The target is a DUF721 domain-containing protein from Sunxiuqinia: MRRSNTQKLSDILKDYIEENRLGKKLTEVDLIASWEKVVGPMIAKYTESLRINNGTLFVKSSSPALRSELVMMKEQLKARLNEQAGEDIIKEIIFR

The starting binder is a 112-residue nanobody: EVQLVESGGGLVQAGGSLRLSCVASGIKSNRRVRAWYRQPPGNERDWVATIFKDDTEYADSVKGRFTVSRDNAKNTLYLQMNSLEPEDTATYYCWDFFYDIWGQGTLVTVSS

This is the structural model for those sequences.
């Protein structure tokens, strides 16, 4: 996807915001921004990957200690992320 | 119930130093993620520094000037601010990640 054409993200976001509130490609960008806002820059720095598929958020952390903290508060994280998104997008979180 | 109370703010001249404190009550674990944020007048709240266990991270704008530390026996988080500049003027807030709670803030004013 990212190799075939260079596109300005601002142009894509503007189009989807005007027509759709949450486009699928915008959802991935919004997810990354929402993650950092909810967990803070330090935990975001130690997040190796963040993916959402069919309502399941997959989180990989480079820090076992931080991952343990996140696992202990999985339900609170789900609630805070959905609140940040403005809708009930995340149904489950899996930590790797 | 967990509460955070910041203190140590005040008026200081550029080039000066201040140490902020954030006292936590009701905390059961002292190794949780804690952070300092600041809100300049008329602006959004900006991240300043985070500590988790012995790991620390800083915003680029404060690296080398600010140091976050904690005293687990006193349930207190510190922010040592050196070489203060007028752009450091803000209300400084303590944040606990696990409980998602903020303190009331302490105002730091740096005069030129």
């Amino acid at each position: 996807m990212r190799r075939s054409n260079t596109q300005k993200l601002s142009d894509i976001l503007k189009d989807y915001i005007e027509e759709n509130r949450l486009g699928k490609k915008l959802t991935e960008v919004d997810l990354i921004a929402s993650w950092e806002k909810v967990v803070g820059p330090m935990i975001a720095k130690y997040t190796e990957s963040l993916r959402i598929n069919n309502g399941t958020l997959f989180v990989k952390s480079s820090s076992p200690a931080l991952r343990s903290e996140l696992v202990m508060m999985k339900e609170q994280l789900k609630a805070r992320l959905n609140e940040q998104a403005g809708e009930d997008i995340i149904k489950e979180i899996i930590f790797r | 119930e967990v509460q955070l109370v910041e203190s140590g703010g005040g008026l200081v001249q550029a080039g000066g130093s201040l140490r902020l404190s954030c006292v936590a009550s009701g905390i059961k674990s002292n190794r949780r993620v804690r952070a300092w944020y600041r809100q300049p007048p008329g602006n959004e709240r900006d991240w300043v520094a985070t500590i988790f266990k012995d790991d620390t991270e800083y915003a680029d704008s404060v690296k080398g000037r600010f140091t976050v530390s904690r005293d687990n026996a006193k349930n207190t988080l510190y922010l040592q601010m050196n070489s203060l500049e007028p752009e450091d003027t803000a209300t400084y807030y303590c944040w606990d990640f696990f409980y998602d709670i903020w303190g009331q803030g302490t105002l730091v004013t740096v005069s030129s």

The site is mostly helical, with hydrophobic target residues such as V39, M42, I43, L70 and M73 alongside charged K45, E69 and R80. Numbering is sequential along each chain, with no antibody scheme. All structures and binding effects here are computed and would need confirming by experiment.

Binder R32 in CDR1 forms a salt bridge with target E69, while F52 in CDR2 rests against target M42, A65, L66 and E69. Is the R32Y/F52W variant affinity-enhancing, affinity-reducing or neutral? Strongly affinity-reducing, in the prediction. Tyrosine hardly reaches E69, and tryptophan trades A65 and E69 for target Y46. Either lost charge or added bulk could be responsible.

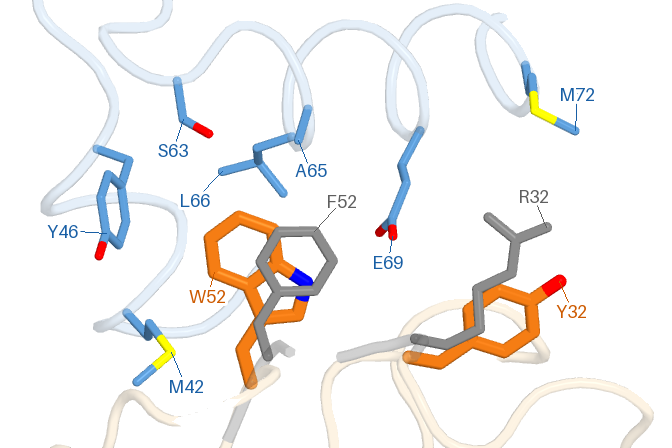
R32Y and F52W near target M42, Y46 and E69, with old side chains gray, new ones orange and target residues blue. Each close-up shows one of several predicted models, with close polar atoms joined by dashes; the discussion ignores those that don't recur across predictions.

Consider D55T/E57K/D100I. In CDR2, D55 grazes target M42, and E57 touches M42 and pairs with target K45; in CDR3, D100 pairs with target R80. Does this raise, lower or preserve predicted binding? It lowers it sharply. No reliable pose emerges, though placing lysine beside K45 plausibly turns attraction into repulsion.

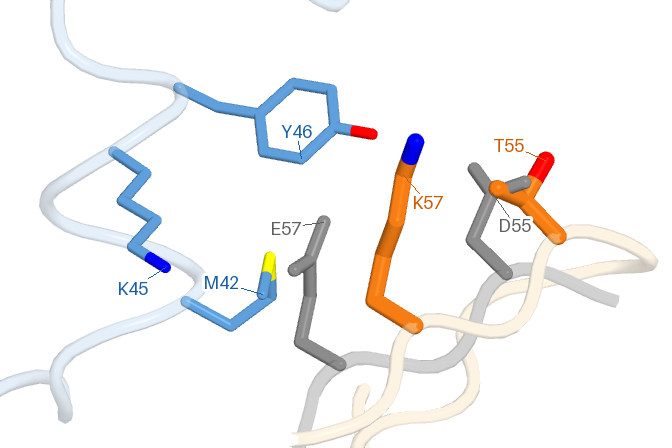
E57K and D55T beside target M42, K45 and Y46.

W95K/F97Y/D100S changes CDR3, where W95 skims target V38, V39, G40 and R80, F97 nestles among target V39, I43, L70, M73 and L77, and D100 pairs with R80. Does predicted binding get worse or better? Much worse, most likely. The binder cannot be placed confidently, perhaps because the new polar groups suit this greasy patch poorly.

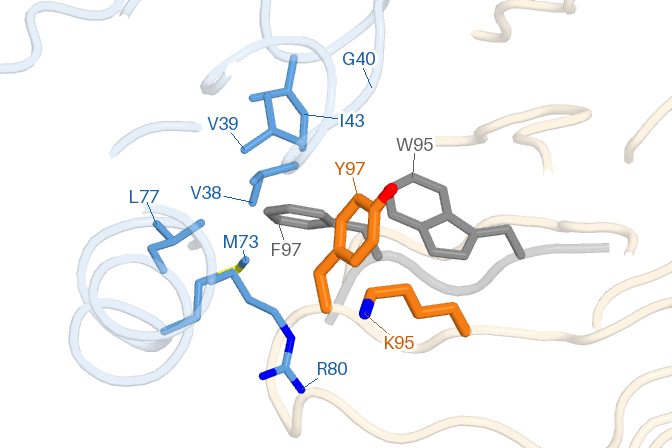
F97Y and W95K with target V39, I43 and M73.

K53R/D55E/F98R alters two CDR2 residues that brush target A65 and M42, respectively, and a CDR3 ring lying on target M73. What happens to the modelled bound state? It is essentially unaltered, so the starting design remains the incumbent. R53 still only brushes A65, E55 hydrogen-bonds to target Y46, and R98 meets target M72 and M73, with a backbone hydrogen bond to R80. Arginine's long stem may stand in for the ring.

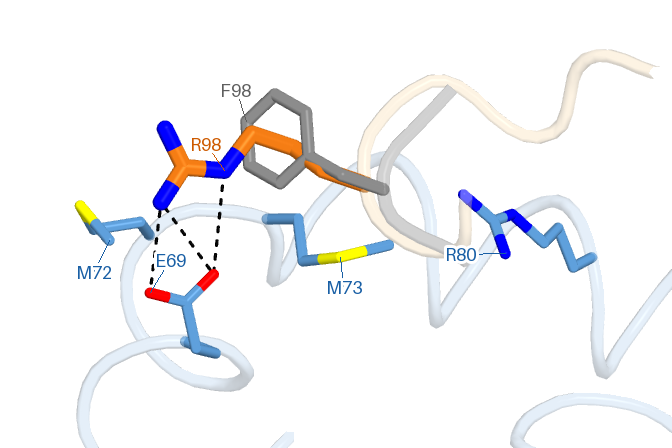
F98R beside target M72, M73 and R80.

K53R/D100N changes the lysine near target A65 and the aspartate paired with target R80. Is it an improvement over the incumbent? Yes, a predicted improvement, and both mutations carry forward. R53 settles against A65, N100 keeps contact with R80 without the salt bridge, and binder F98 gains target M72. Closer packing may explain it, but neither mutation can take sole credit.

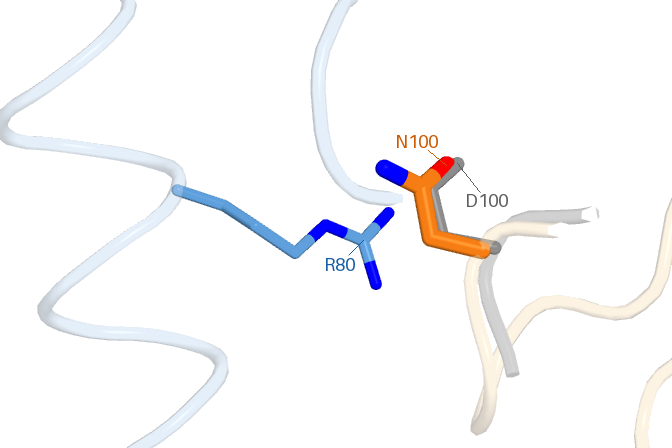
D100N next to target R80.

V33R/F52Y/F98Y replaces CDR1's V33, which touches target I43, along with the rings contacting the target's L66 region and M72/M73. Before ordering it, should we expect better or worse binding? Far worse. There is no dependable pose to inspect, but all three mutations add polarity at largely hydrophobic contacts.

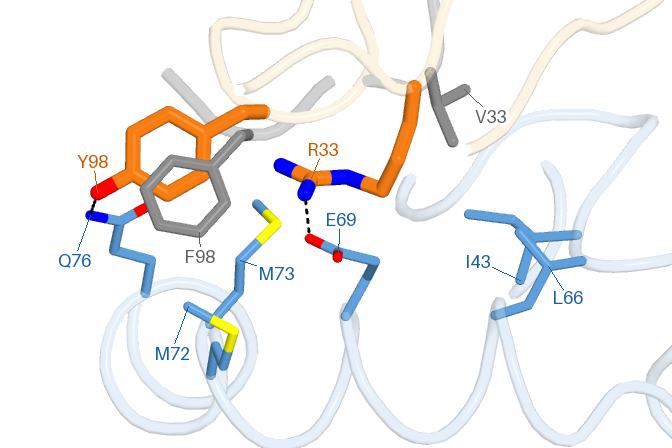
V33R and F98Y with target I43, M72 and M73.

R31N/F97E changes a CDR1 residue with no steady target contact and the ring among target V39, I43, L70 and M73. Does it enhance affinity, reduce it or leave it alone? Computed affinity falls steeply, and no convincing pose remains. Burying glutamate's charge among hydrophobic side chains is the likely cost.

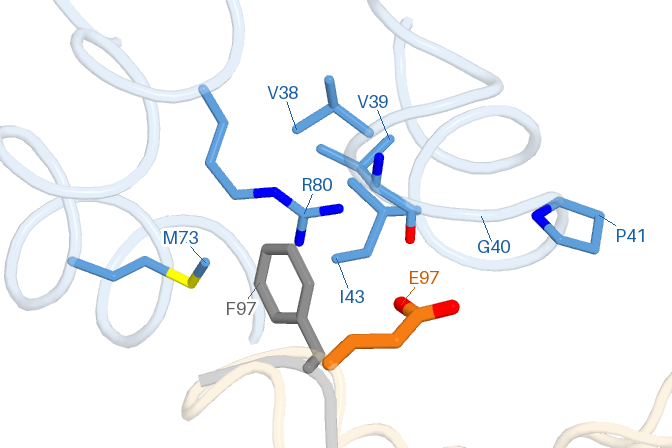
F97E near target V39, I43 and M73.

Take D55I/F97Q/N100Y, where D55 grazes target M42, F97 fills that same hydrophobic patch and N100 lies against target R80. Is predicted binding raised, lowered or preserved? Greatly lowered. I55 still only grazes M42 and Y100 adds target V38, but Q97 retains just target I43 and M73. A polar amide probably replaces the ring poorly.

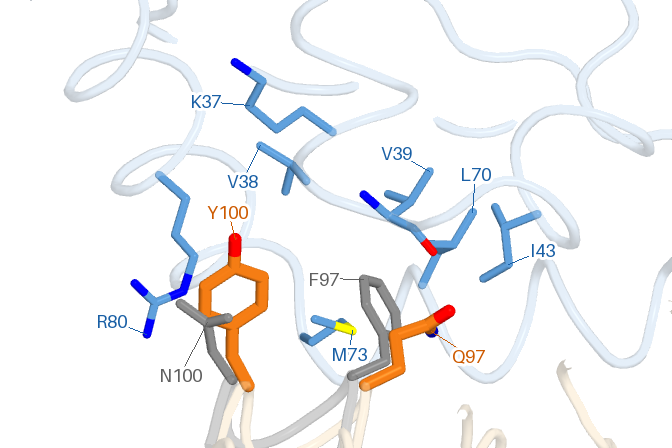
F97Q and N100Y with target V38, I43, M73 and R80.

F98S/N100D replaces the ring on target M72 and M73 and the amide on target R80. Is binding expected to get better or worse? Far worse. D100 recovers the R80 salt bridge, but S98 exchanges M73 for target E69, and binder R32 loses its bridge to E69. Serine may be too small to maintain the old arrangement.

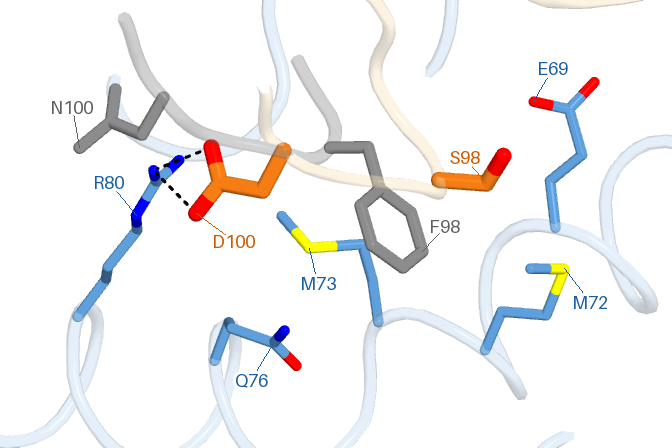
F98S and N100D near target E69, M73 and R80.

R53K/F98A changes the arginine on target A65 and, again, the ring on target M72 and M73. How does the bound state respond? It is predicted to be destabilised. K53 hardly reaches A65, A98 contacts target E69 and M72, and binder R32's salt bridge disappears. The resemblance to serine suggests that position 98 needs length to reach M73.

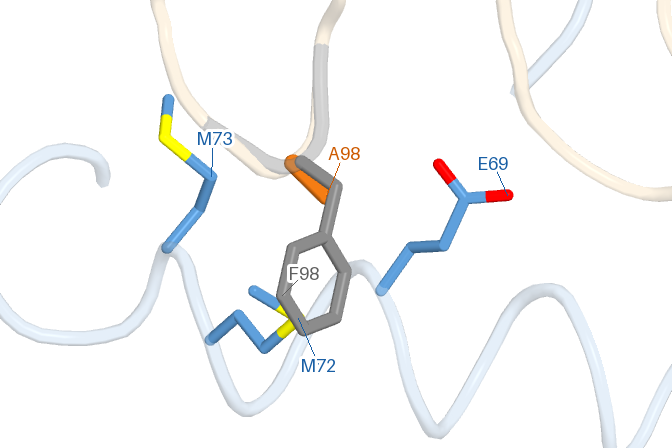
F98A near target E69, M72 and M73, with the old binder overlaid on the new pose.

R32G/E57D/F98R changes the partners of target E69 and K45, plus that same ring. Does it improve on the incumbent? Yes, predicted binding improves, and this becomes the incumbent. G32 gives up the E69 salt bridge, D57 keeps the one to K45, and R98 lies on target M73 with a backbone hydrogen bond to R80. The E69 bridge thus seems dispensable here. F98R also appeared in a neutral variant, so the gain may depend on the combination.

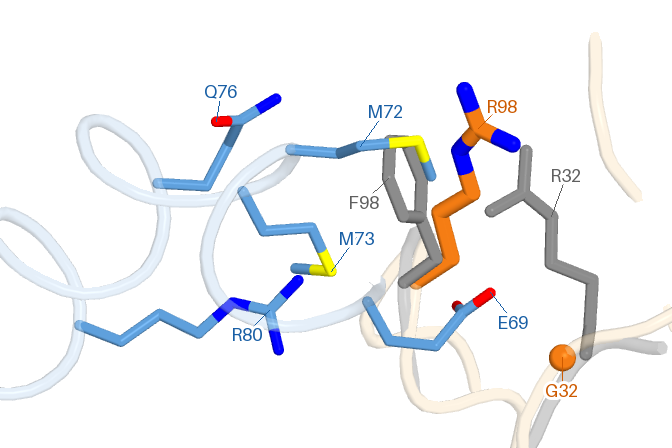
F98R and R32G with target E69, M73 and R80.

D54T/D55E alters CDR2, where D54 has no steady target contact and D55 skims target M42. Would ordering it get us a better or worse binder? Neither, as predicted binding is about the same. T54 stays out of contact, while E55 touches and hydrogen-bonds to target Y46 without evident benefit.

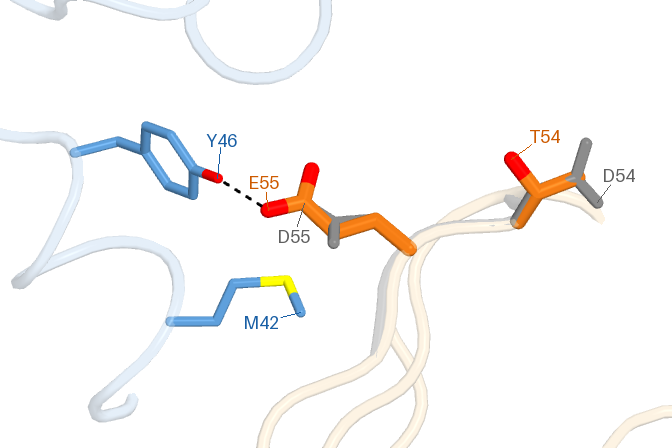
D54T and D55E near target M42 and Y46.

R31N/D55E combines that same mutation near target M42 with one at the uninvolved binder R31. Is it affinity-enhancing, affinity-reducing or neutral? Neutral, by computation. N31 finds no steady partner, and E55 contacts M42 and hydrogen-bonds to target Y46. That bond may only repay the cost of displacing water.

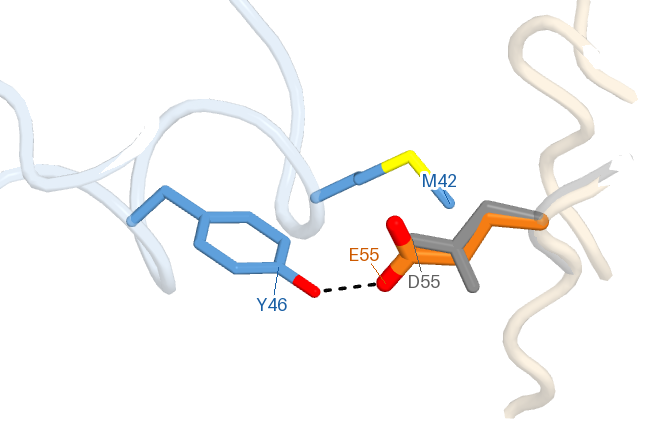
D55E beside target M42 and Y46, with the old binder overlaid on the new pose.

Consider D57G/W95F, where D57 pairs with target K45 and W95 now rests on target V39. Does it raise, lower or preserve modelled binding? It lowers it severely, leaving no trustworthy pose. Losing the acid, shrinking the ring or both could be the cause.

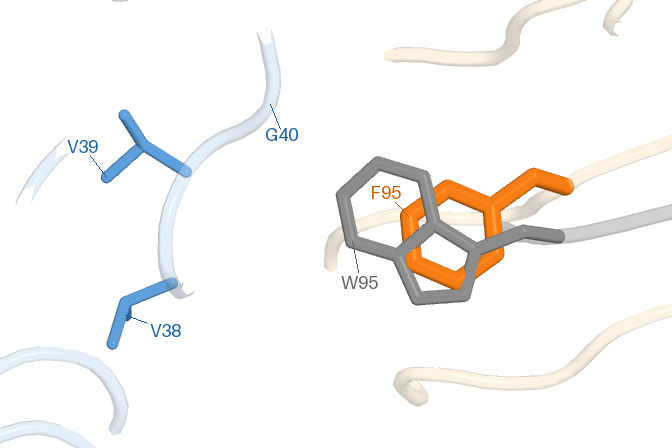
W95F beside target V38, V39 and G40.

D55E/F97L changes the aspartate near target M42 and the ring in the target's hydrophobic patch. Does predicted binding get worse or better? Most likely neither, so the incumbent stays. E55 again bonds to target Y46, while L97 keeps only target M73 and the backbone hydrogen bond to R80. Leucine's nonpolar character may be enough, although new contacts from binder R53 and D57 could be compensating.

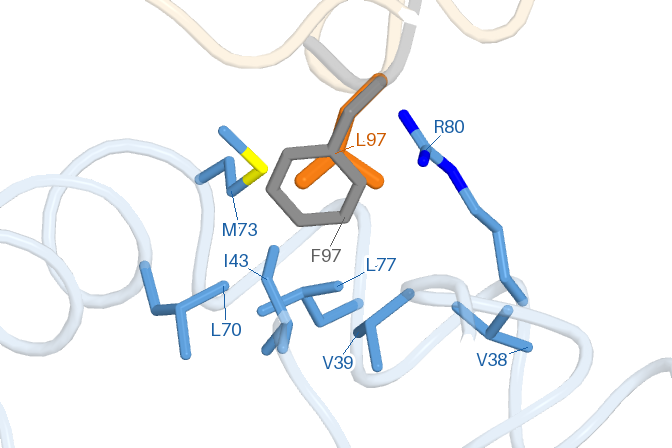
F97L among target V39, I43, M73 and R80.

In G32A/Y99L/N100H, the old residues graze target E69, graze target R80 and lie against R80, respectively. What is the impact on the bound state? It is heavily destabilised in the model. H100 adds a hydrogen bond to the backbone of target V38, but A32 and L99 have no steady contacts. Binder V33 loses target I43 and binder F97 loses its backbone bond to R80, suggesting that the loops have shifted.

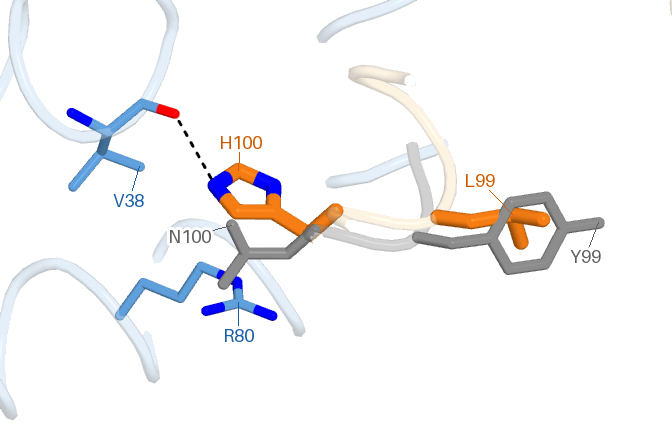
N100H and Y99L near target V38 and R80.

T50I/T56G/D57E reworks CDR2, where T50 rests on target M42, T56 brushes it and D57 pairs with target K45. If we ordered it, should it bind better or worse than the incumbent? Worse; predicted binding drops. I50 adds target P41, and E57 keeps K45 while adding target M42 and Y46. G56 loses only a faint touch, so the contacts do not explain the decline.

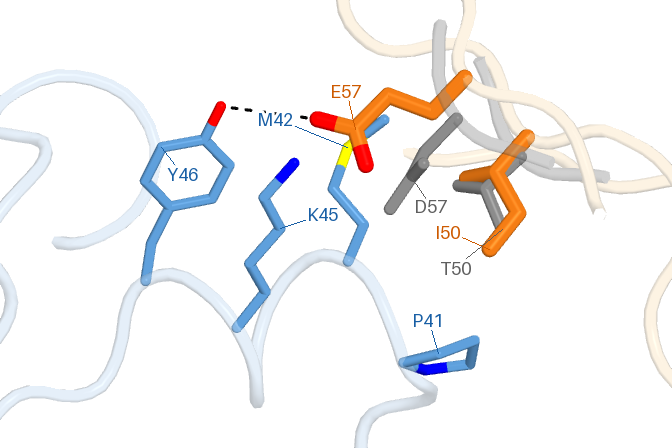
D57E and T50I with target P41, M42, K45 and Y46.

The best design overall carries R32G, K53R, E57D, F98R and D100N: EVQLVESGGGLVQAGGSLRLSCVASGIKSNRGVRAWYRQPPGNERDWVATIFRDDTDYADSVKGRFTVSRDNAKNTLYLQMNSLEPEDTATYYCWDFRYNIWGQGTLVTVSS

It is predicted to bind better than the starting nanobody, with moderate confidence in the modelled interface.

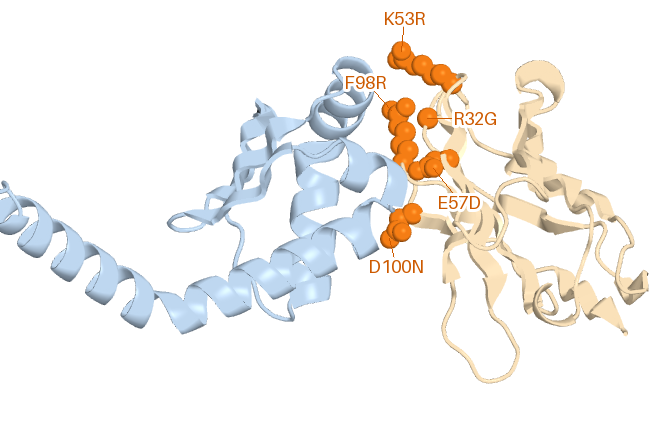
The final complex, with the target pale blue, the binder pale orange and side chains that differ from the start as orange spheres.

The predictions favor a binder whose CDR3 covers the target's hydrophobic patch. That means a nonpolar residue at 97, phenylalanine or possibly leucine, and an arginine or phenylalanine at 98 long enough to reach target M73, supported by backbone hydrogen bonds to target R80. Neutral asparagine suffices at 100. Around this core, binder V33, W47, T50, F52 and W95 contact target I43, P41, M42, L66 and V39, respectively, and an acid at 57 pairs with target K45.

Because the mutations came in groups, the warnings are inferences: avoid polar groups at binder position 97, small residues at 98, larger rings at 52 and loss of the acid at 57. Salt bridges to target E69 and R80 appear optional, and an added hydrogen bond to target Y46 brings no clear predicted gain.